The surface this nanobody covers combines a short strand, a largely hydrophobic patch beside it, and a helical face bordered by polar and charged side chains. It belongs to a bacterial ATPase AAA-type core domain-containing protein.

Target sequence: MFSNRFGKKAIYLLDEPEAALSPARQLAFLQIIKELEQEAQFIIATHSPILLGYPHAQIIDFDARPIRETRYEDTMHYIITRRFLENRSKMLQELFDEGDE

Starting nanobody: EVQLLESGGGEVQPGGSLRLSCAASGFKARIVEMSWYRQAPGKQREWVSTIFPFVPDSYAESVKGRFTISRDNAKNTLYLQMSSLRAEDTAVYYCAAVTLEIRPGGKSTIVFDTYWGQGTLVTVKP

Predicted starting complex, target first:
Amino acid sequence: MFSNRFGKKAIYLLDEPEAALSPARQLAFLQIIKELEQEAQFIIATHSPILLGYPHAQIIDFDARPIRETRYEDTMHYIITRRFLENRSKMLQELFDEGDE
Amino acid sequence: EVQLLESGGGEVQPGGSLRLSCAASGFKARIVEMSWYRQAPGKQREWVSTIFPFVPDSYAESVKGRFTISRDNAKNTLYLQMSSLRAEDTAVYYCAAVTLEIRPGGKSTIVFDTYWGQGTLVTVKP
Repeated sequence: MFSNRFGKKAIYLLDEPEAALSPARQLAFLQIIKELEQEAQFIIATHSPILLGYPHAQIIDFDARPIRETRYEDTMHYIITRRFLENRSKMLQELFDEGDE
Repeated sequence: EVQLLESGGGEVQPGGSLRLSCAASGFKARIVEMSWYRQAPGKQREWVSTIFPFVPDSYAESVKGRFTISRDNAKNTLYLQMSSLRAEDTAVYYCAAVTLEIRPGGKSTIVFDTYWGQGTLVTVKP
């Protein structure tokens, strides 16, 4: 199909870019994607709950059998990170088998 | 040519105020952080404050409540409003900017560069 025959898109392939990015820089990274997305396609392998949250991103779960598209809120990255941040002390107690008796 | 140019330094009495400026020009990559650092005579350069676009600004404990960082995006200028100045604040103050670029290729890469200004001297008189 040649619907963009006279336009060119760059393709950016990024493998775990969050490894080099603080959380604040991950937000700046999303801004850069937004600026470039009209002229580029981004394919990003990531475990970051921040990067996975890019609006309208297609998320493919390669750990699923069969491999499937998933919603951001259904990713283990979102679920676990949200739970940890909301309930850090309690979750750590459970993880380390420590509790109030 | 990329340039960070600080100004606004000078001599001030204890308890006084100064406003530092840092004009950024010539940048082609996106600036993702701007910071103030300072270096007192005989000491290592220390971090003072960082401004981020979407999160709360951050400050070294020694300056919290006395210094305010800000940025005028239209003028591409970073500011440091300093109040309640003390002798320990005497230092050369440096502006720093970090850029982030995504370079295409067989595997795209993230590139950071850090840029420094020449510094502006702040002297708090005895």

All structures and outcomes here are computed predictions rather than measurements, and real binding may differ. Numbering is sequential along each chain, not by an antibody scheme. Every replacement is in the binder, and the residues it touches are the target's. Each mutant is built on, and compared with, the best design so far, called the incumbent.

Q: What follows from changing arginine 30 to lysine, glutamate 33 to valine, phenylalanine 52 to leucine and serine 108 to aspartate? Arg30 contacts target Gln31, Ile32 and Glu35, Glu33 pairs with Arg25, and Phe52 rests on Ala24. Ser108 lies against Tyr12 and Leu14 and hydrogen-bonds to Leu13.

A: The predicted loss is large, and the model cannot place the binder reliably. Removing a salt bridge and putting a charge against the strand may both hurt, but neither is tested alone.

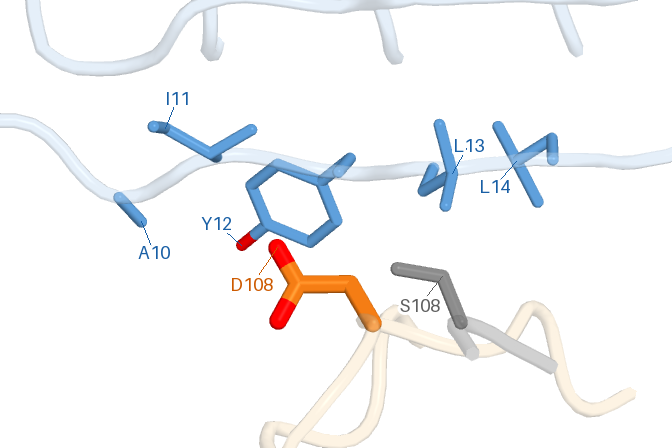
Serine 108 to aspartate, laid onto the incumbent's pose near target Tyr12, Leu13 and Leu14, with the old side chain gray, the new orange and target residues blue. Throughout, dashed lines are the polar contacts of just the one model drawn; some don't hold up in repeat predictions, and the text doesn't count them.

Q: In CDR3, Arg103 only grazes target Tyr12. What does arginine 103 to leucine do?

A: The prediction is essentially unchanged. Leucine is just as peripheral, and binder Lys107 loses its salt bridge to target Asp15 at no evident cost.

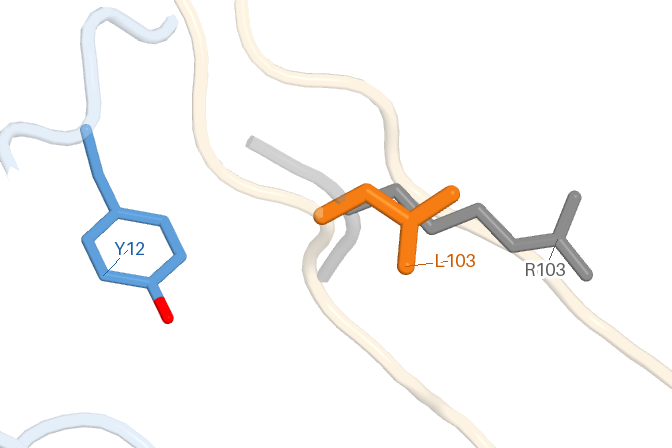
Arginine 103 to leucine, beside target Tyr12.

Q: What about leucine 100 to tryptophan, isoleucine 102 to leucine, lysine 107 to histidine and phenylalanine 112 to glutamine? Leu100 touches target Ile32; Ile102 meets Tyr12, Leu14, Phe29 and Ile32; Lys107 pairs with Asp15; and Phe112 covers Ala20, Leu21 and Arg25.

A: This mutant is a poorer predicted binder, with no dependable pose. The hydrophobic fit of CDR3 may be disturbed, though no single replacement can be blamed.

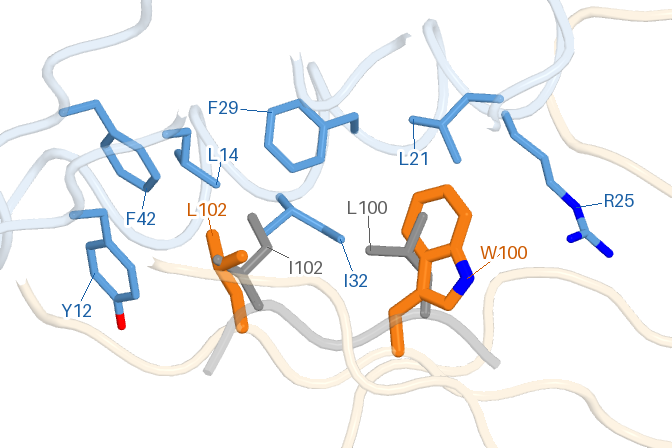
Isoleucine 102 to leucine and leucine 100 to tryptophan, near target Tyr12, Phe29 and Ile32.

Q: How does the binder respond to arginine 30 to tyrosine, phenylalanine 54 to serine, isoleucine 102 to arginine and arginine 103 to tyrosine? Arg30 bonds to target Gln31 and Glu35, Phe54 lies on Leu27 and Gln31, Ile102 occupies the patch around Phe29, and Arg103 skims Tyr12.

A: It is far less likely to bind, by the model, which finds no convincing placement. Plausible causes include a charge in the hydrophobic patch and removal of the salt bridge to target Glu35.

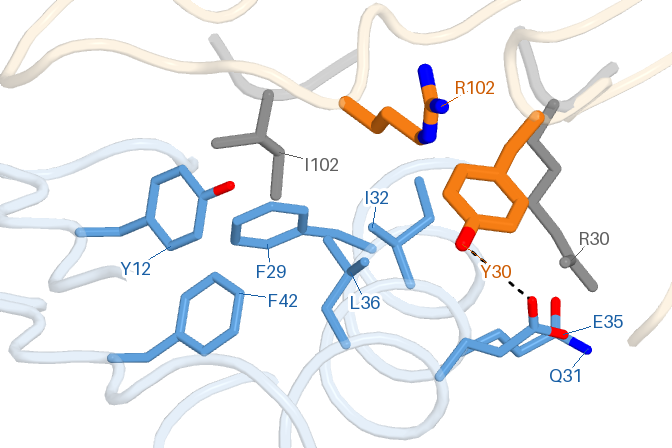
Arginine 30 to tyrosine and isoleucine 102 to arginine, near target Tyr12, Phe29, Gln31 and Glu35.

Q: What comes of glutamate 33 to aspartate, proline 53 to serine, proline 104 to glycine and lysine 107 to serine? Glu33 and Lys107 pair with target Arg25 and Asp15 respectively, Pro53 brushes Gln31, and Pro104 rests on Tyr12.

A: The predicted effect is neutral. Asp33 keeps the salt bridge, the other three make only glancing contacts, and binder Val32 now reaches target Arg25. The shorter acid appears adequate here.

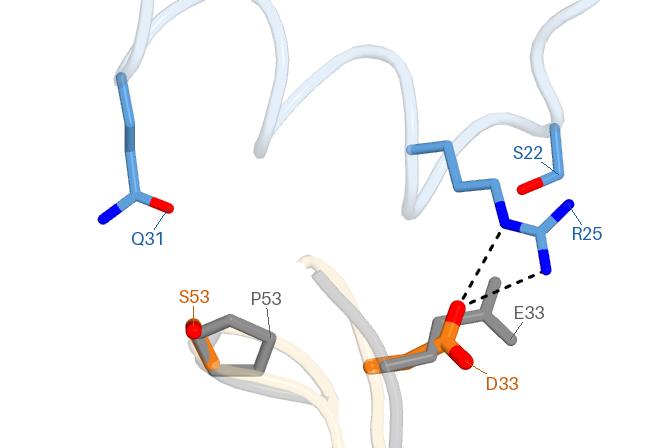
Glutamate 33 to aspartate and proline 53 to serine, with target Ser22, Arg25 and Gln31.

Q: Leu100 leans on target Ile32. What is the effect of leucine 100 to methionine?

A: It brings a predicted gain, and this mutant becomes the incumbent. Met100 reaches target Arg25 and Phe29 as well as Ile32, while binder Ile110 picks up Leu14. A flexible, unbranched side chain probably follows the helix surface more closely.

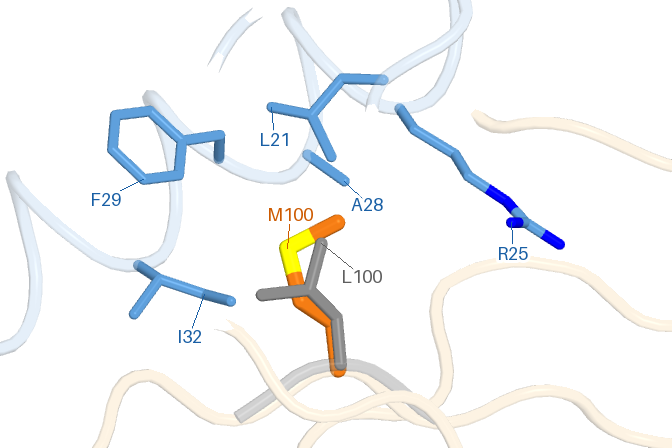
Leucine 100 to methionine, among target Arg25, Ala28, Phe29 and Ile32.

Q: Ile110 sits against target Leu14, Pro17, Leu21 and Phe29. How does isoleucine 110 to valine fare?

A: It is about as likely to bind, by the model. Valine retains only Phe29, so the contacts do not explain why the shorter side chain costs so little.

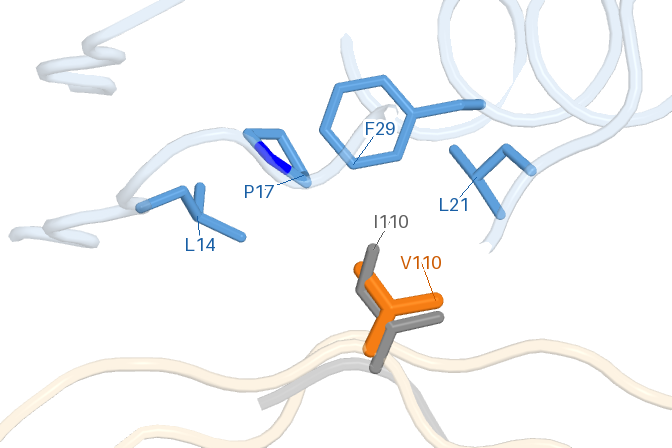
Isoleucine 110 to valine, with target Leu14, Pro17, Leu21 and Phe29.

Q: In the incumbent's CDR2, Phe54 lies against target Gln31. What happens with phenylalanine 54 to serine?

A: The prediction hardly moves. Serine makes no lasting contact, which suggests that the ring contributes little.

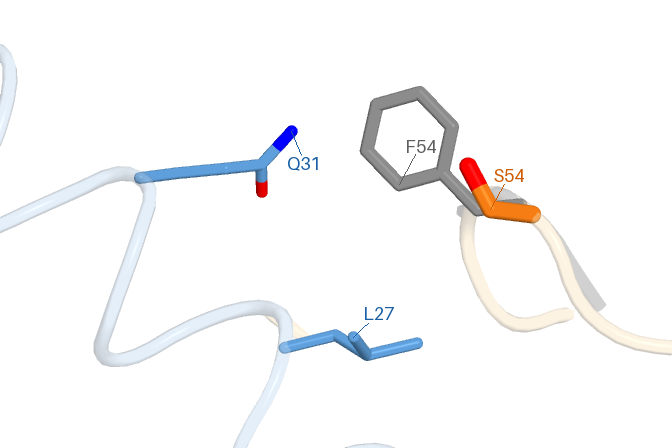
Phenylalanine 54 to serine, near target Leu27 and Gln31.

Q: And phenylalanine 54 to histidine, at the same contact with target Gln31?

A: There is neither a clear predicted gain nor a loss. His54 hydrogen-bonds to Gln31, apparently an even trade for the packing it replaces.

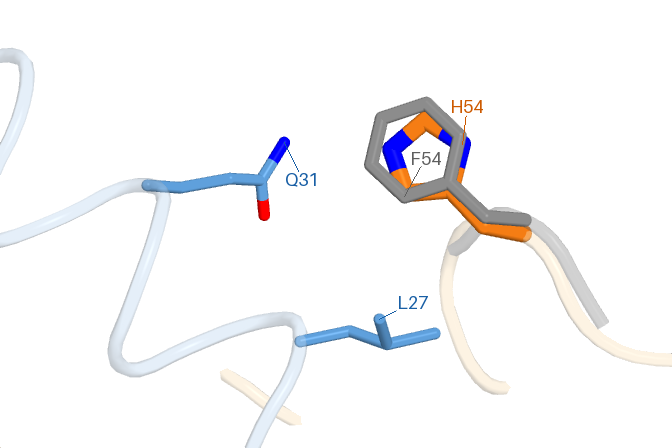
Phenylalanine 54 to histidine, near target Leu27 and Gln31.

Q: What do isoleucine 102 to tryptophan, lysine 107 to tyrosine, serine 108 to isoleucine and isoleucine 110 to leucine do together? Both isoleucines contact the patch around target Leu14 and Phe29, Lys107 now just brushes Leu13, and Ser108 bonds to the Leu13 backbone.

A: Their predicted effect is negative. Trp102 extends to target Leu36 and Phe42, but Tyr107 and Ile108 make no stable contact, and Leu110 keeps only Leu21 and Phe29. The added packing may fail to repay the lost hydrogen bonds to the strand.

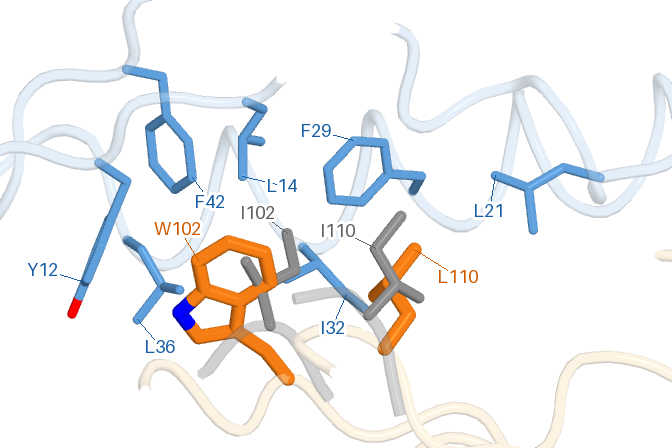
Isoleucine 102 to tryptophan and isoleucine 110 to leucine, among target Leu21, Phe29, Leu36 and Phe42.

Q: Ser108 touches target Tyr12 and Leu14 and bonds to Leu13 through both backbone and side chain. What does serine 108 to leucine do alone?

A: It makes a poorer predicted binder. Leu108 touches only target Leu14, both hydrogen bonds disappear, and binder Ile110 loses its own contact with Leu14. A small residue probably fits more easily against the strand.

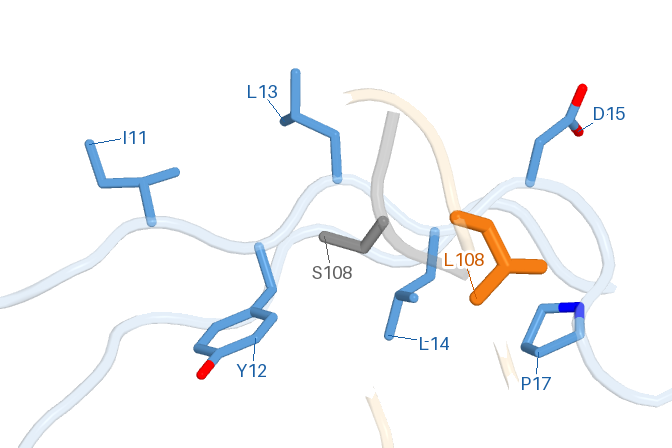
Serine 108 to leucine, along target Tyr12, Leu13 and Leu14.

Q: What results from phenylalanine 54 to alanine, lysine 107 to isoleucine, threonine 109 to glutamate and phenylalanine 112 to leucine? Phe54 meets target Gln31, Lys107 grazes Leu13, Thr109 has no regular partner, and Phe112 rests on Leu21 and Arg25.

A: The predicted gain is large, and all four replacements enter the incumbent. Ile107 settles on target Leu13, Leu112 touches its neighbors lightly, and Ala54 and Glu109 have no steady partners. Binder Arg30, Met100 and Ile102 add packing against target Glu35, Ala28 and Phe42 respectively, although Ser108 loses its side-chain hydrogen bond and Ile110 lets go of Leu14. The binder may be seating better overall, but the credit cannot be divided.

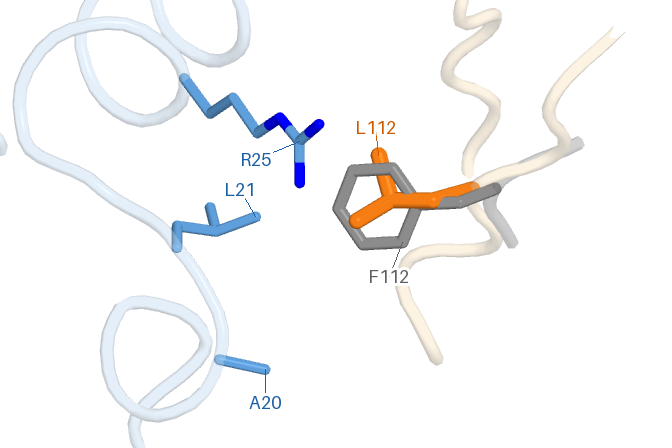
Phenylalanine 112 to leucine, beside target Ala20, Leu21 and Arg25.

Q: Gly106 scarcely reaches target Leu13. What does glycine 106 to isoleucine change?

A: Very little, in the prediction. Isoleucine stays just as marginal to the interface.

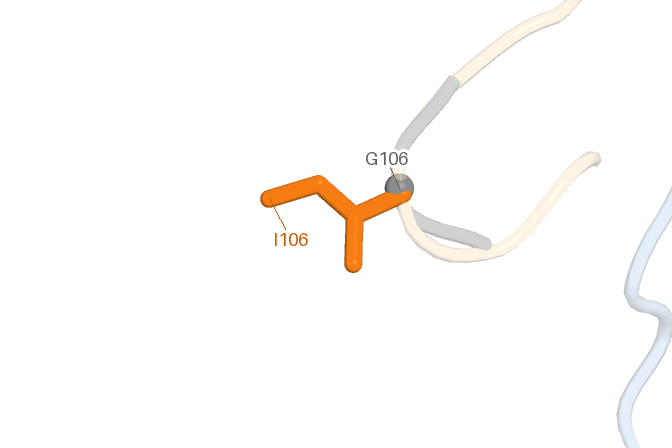
Glycine 106 to isoleucine, with no target residue close enough to draw.

Q: What about glycine 106 to glutamate, at that same faint contact with target Leu13?

A: The predicted effect is again neutral, and the contact remains faint. Tolerance of both a hydrophobic and a charged side chain suggests that this position faces solvent.

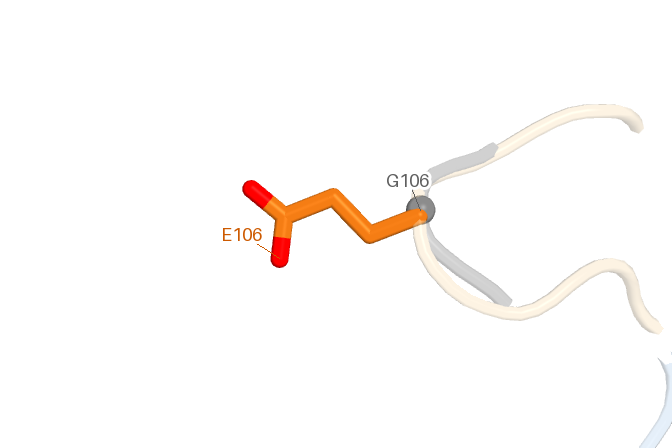
Glycine 106 to glutamate, with no target residue near enough to show.

Q: In the incumbent, Pro53 presses against target Gln31. How does proline 53 to serine fare alone?

A: This mutant is more likely to bind, by the model, and becomes the incumbent. Ser53 hydrogen-bonds to Gln31 through both backbone and side chain. Binder Ala54 gains target Leu27, and Glu33 and Leu112 pack against Arg25, while Arg30 gives up packing on Gln31 and Glu35. Serine offers a hydroxyl and a backbone NH that proline lacks, which likely helps. The same replacement made no such bonds in an earlier, neutral mutant, so context seems to matter.

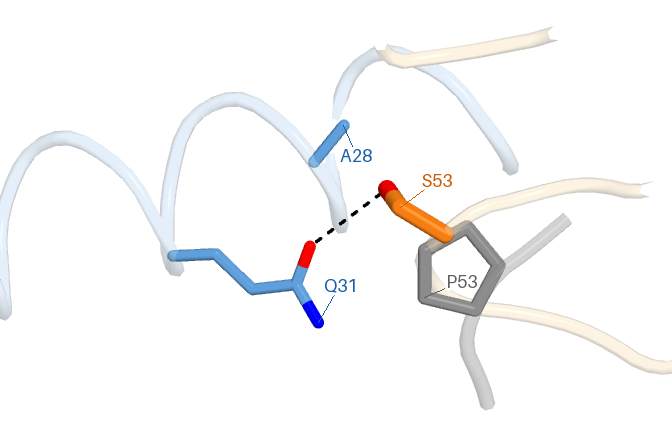
Proline 53 to serine, with target Ala28 and Gln31.

Q: Met100 spans target Arg25, Ala28, Phe29 and Ile32. What follows from methionine 100 to tyrosine?

A: A large predicted loss follows. Tyr100 holds only Phe29 and Ile32, and binder Ser53 loses its backbone bond to target Gln31, though Ile110 regains Leu14. The rigid ring probably fits the helix poorly and shifts the neighboring loops.

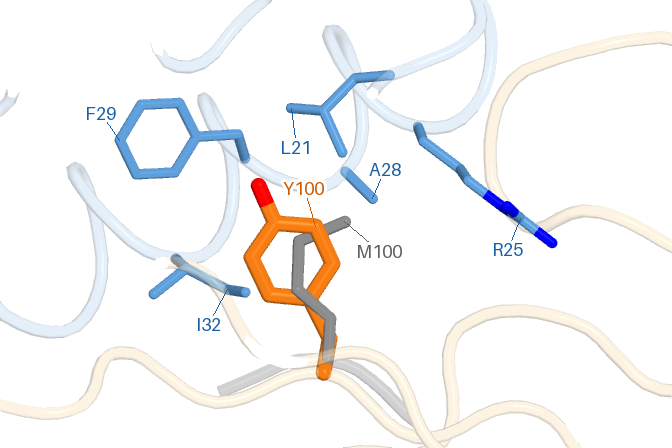
Methionine 100 to tyrosine, among target Arg25, Ala28, Phe29 and Ile32.

Q: What happens with alanine 54 to tyrosine, isoleucine 102 to methionine, isoleucine 107 to lysine and isoleucine 110 to tryptophan? Ala54 touches target Leu27; Ile102 meets Tyr12, Phe29 and Phe42; Ile107 rests on Leu13; and Ile110 covers Pro17, Leu21 and Phe29.

A: The result is a much poorer predicted binder. Tyr54, Met102 and Trp110 each reach more of the target, but Lys107 loses hold of Leu13, binder Ser53 and Ser108 lose their backbone hydrogen bonds, and Val55 leaves target Ala24. The extra bulk may prop the interface open.

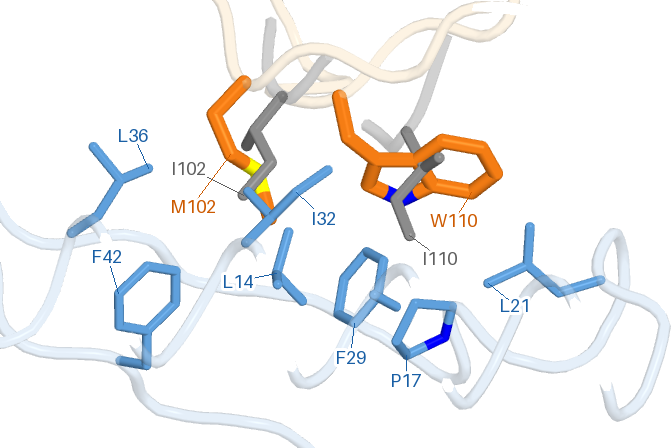
Isoleucine 102 to methionine and isoleucine 110 to tryptophan, near target Leu14, Pro17, Leu21, Phe29 and Ile32.

Q: How do glutamate 33 to aspartate, methionine 100 to leucine, serine 108 to leucine and leucine 112 to aspartate combine? Glu33 pairs with target Arg25, Met100 lies along the helix, Ser108 bonds to Leu13, and Leu112 touches Leu21 and Arg25.

A: The predicted effect is strongly negative. Both aspartates form salt bridges with target Arg25, and Leu108 keeps the backbone bond this time. However, Leu100 loses Ala28 and Phe29, and Asp112 loses Leu21. An extra charge pair may be a poor substitute for that hydrophobic cover.

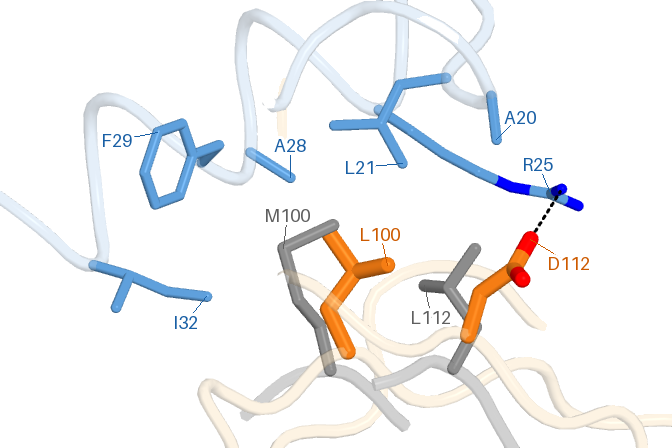
Methionine 100 to leucine and leucine 112 to aspartate, near target Leu21, Arg25, Ala28 and Phe29.

Q: Ser53 hydrogen-bonds to target Gln31. What does serine 53 to isoleucine do?

A: By the model, this mutant is less likely to bind. Ile53 packs against target Ala28 and Gln31 without hydrogen bonds, and binder Ala54 and Val55 lose Leu27 and Ala24 respectively. As with proline, nonpolar contact seems to serve this spot less well than serine's bonds.

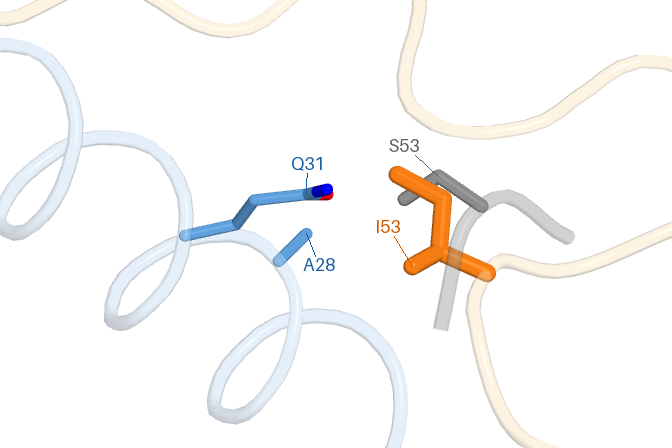
Serine 53 to isoleucine, with target Ala28 and Gln31.

The best design overall carries proline 53 to serine, phenylalanine 54 to alanine, leucine 100 to methionine, lysine 107 to isoleucine, threonine 109 to glutamate and phenylalanine 112 to leucine. It is a far better predicted binder than the start, with moderate confidence in its modelled interface.

Final sequence: EVQLLESGGGEVQPGGSLRLSCAASGFKARIVEMSWYRQAPGKQREWVSTIFSAVPDSYAESVKGRFTISRDNAKNTLYLQMSSLRAEDTAVYYCAAVTMEIRPGGISEIVLDTYWGQGTLVTVKP

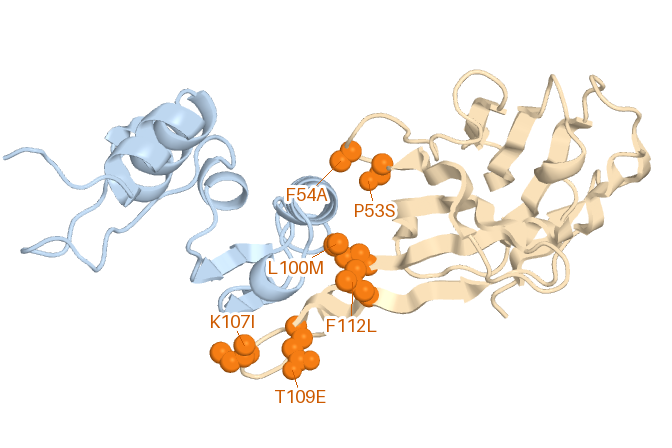
The whole final complex, with the target pale blue, the binder pale orange and side chains that differ from the start as orange spheres.

The predictions favor a CDR3 that covers the patch around target Phe29 with medium-sized hydrophobic side chains. The clearest case is binder position 100, where methionine does better than leucine and much better than tyrosine. Ile102 and Ile110 complete the cover, with valine tolerated at 110. Ile107 on target Leu13 and Leu112 on Leu21 and Arg25 fit this pattern, although their benefit is seen only in combination. Along the strand, the model prefers a small serine at binder position 108, its backbone bonded to target Leu13.

Around this core, the favored design bonds Ser53 to target Gln31, pairs Arg30 with target Glu35, and offers an acid at position 33 to target Arg25. Binder positions 54, 103 and 106 are indifferent to the single replacements tried. The predictions argue against large aromatics at 100 and, less directly, against them at 102 or 110 and against charges at 102, 108 or 112. Extra contacts bring no predicted gain in the mutants that lose backbone hydrogen bonds to the target.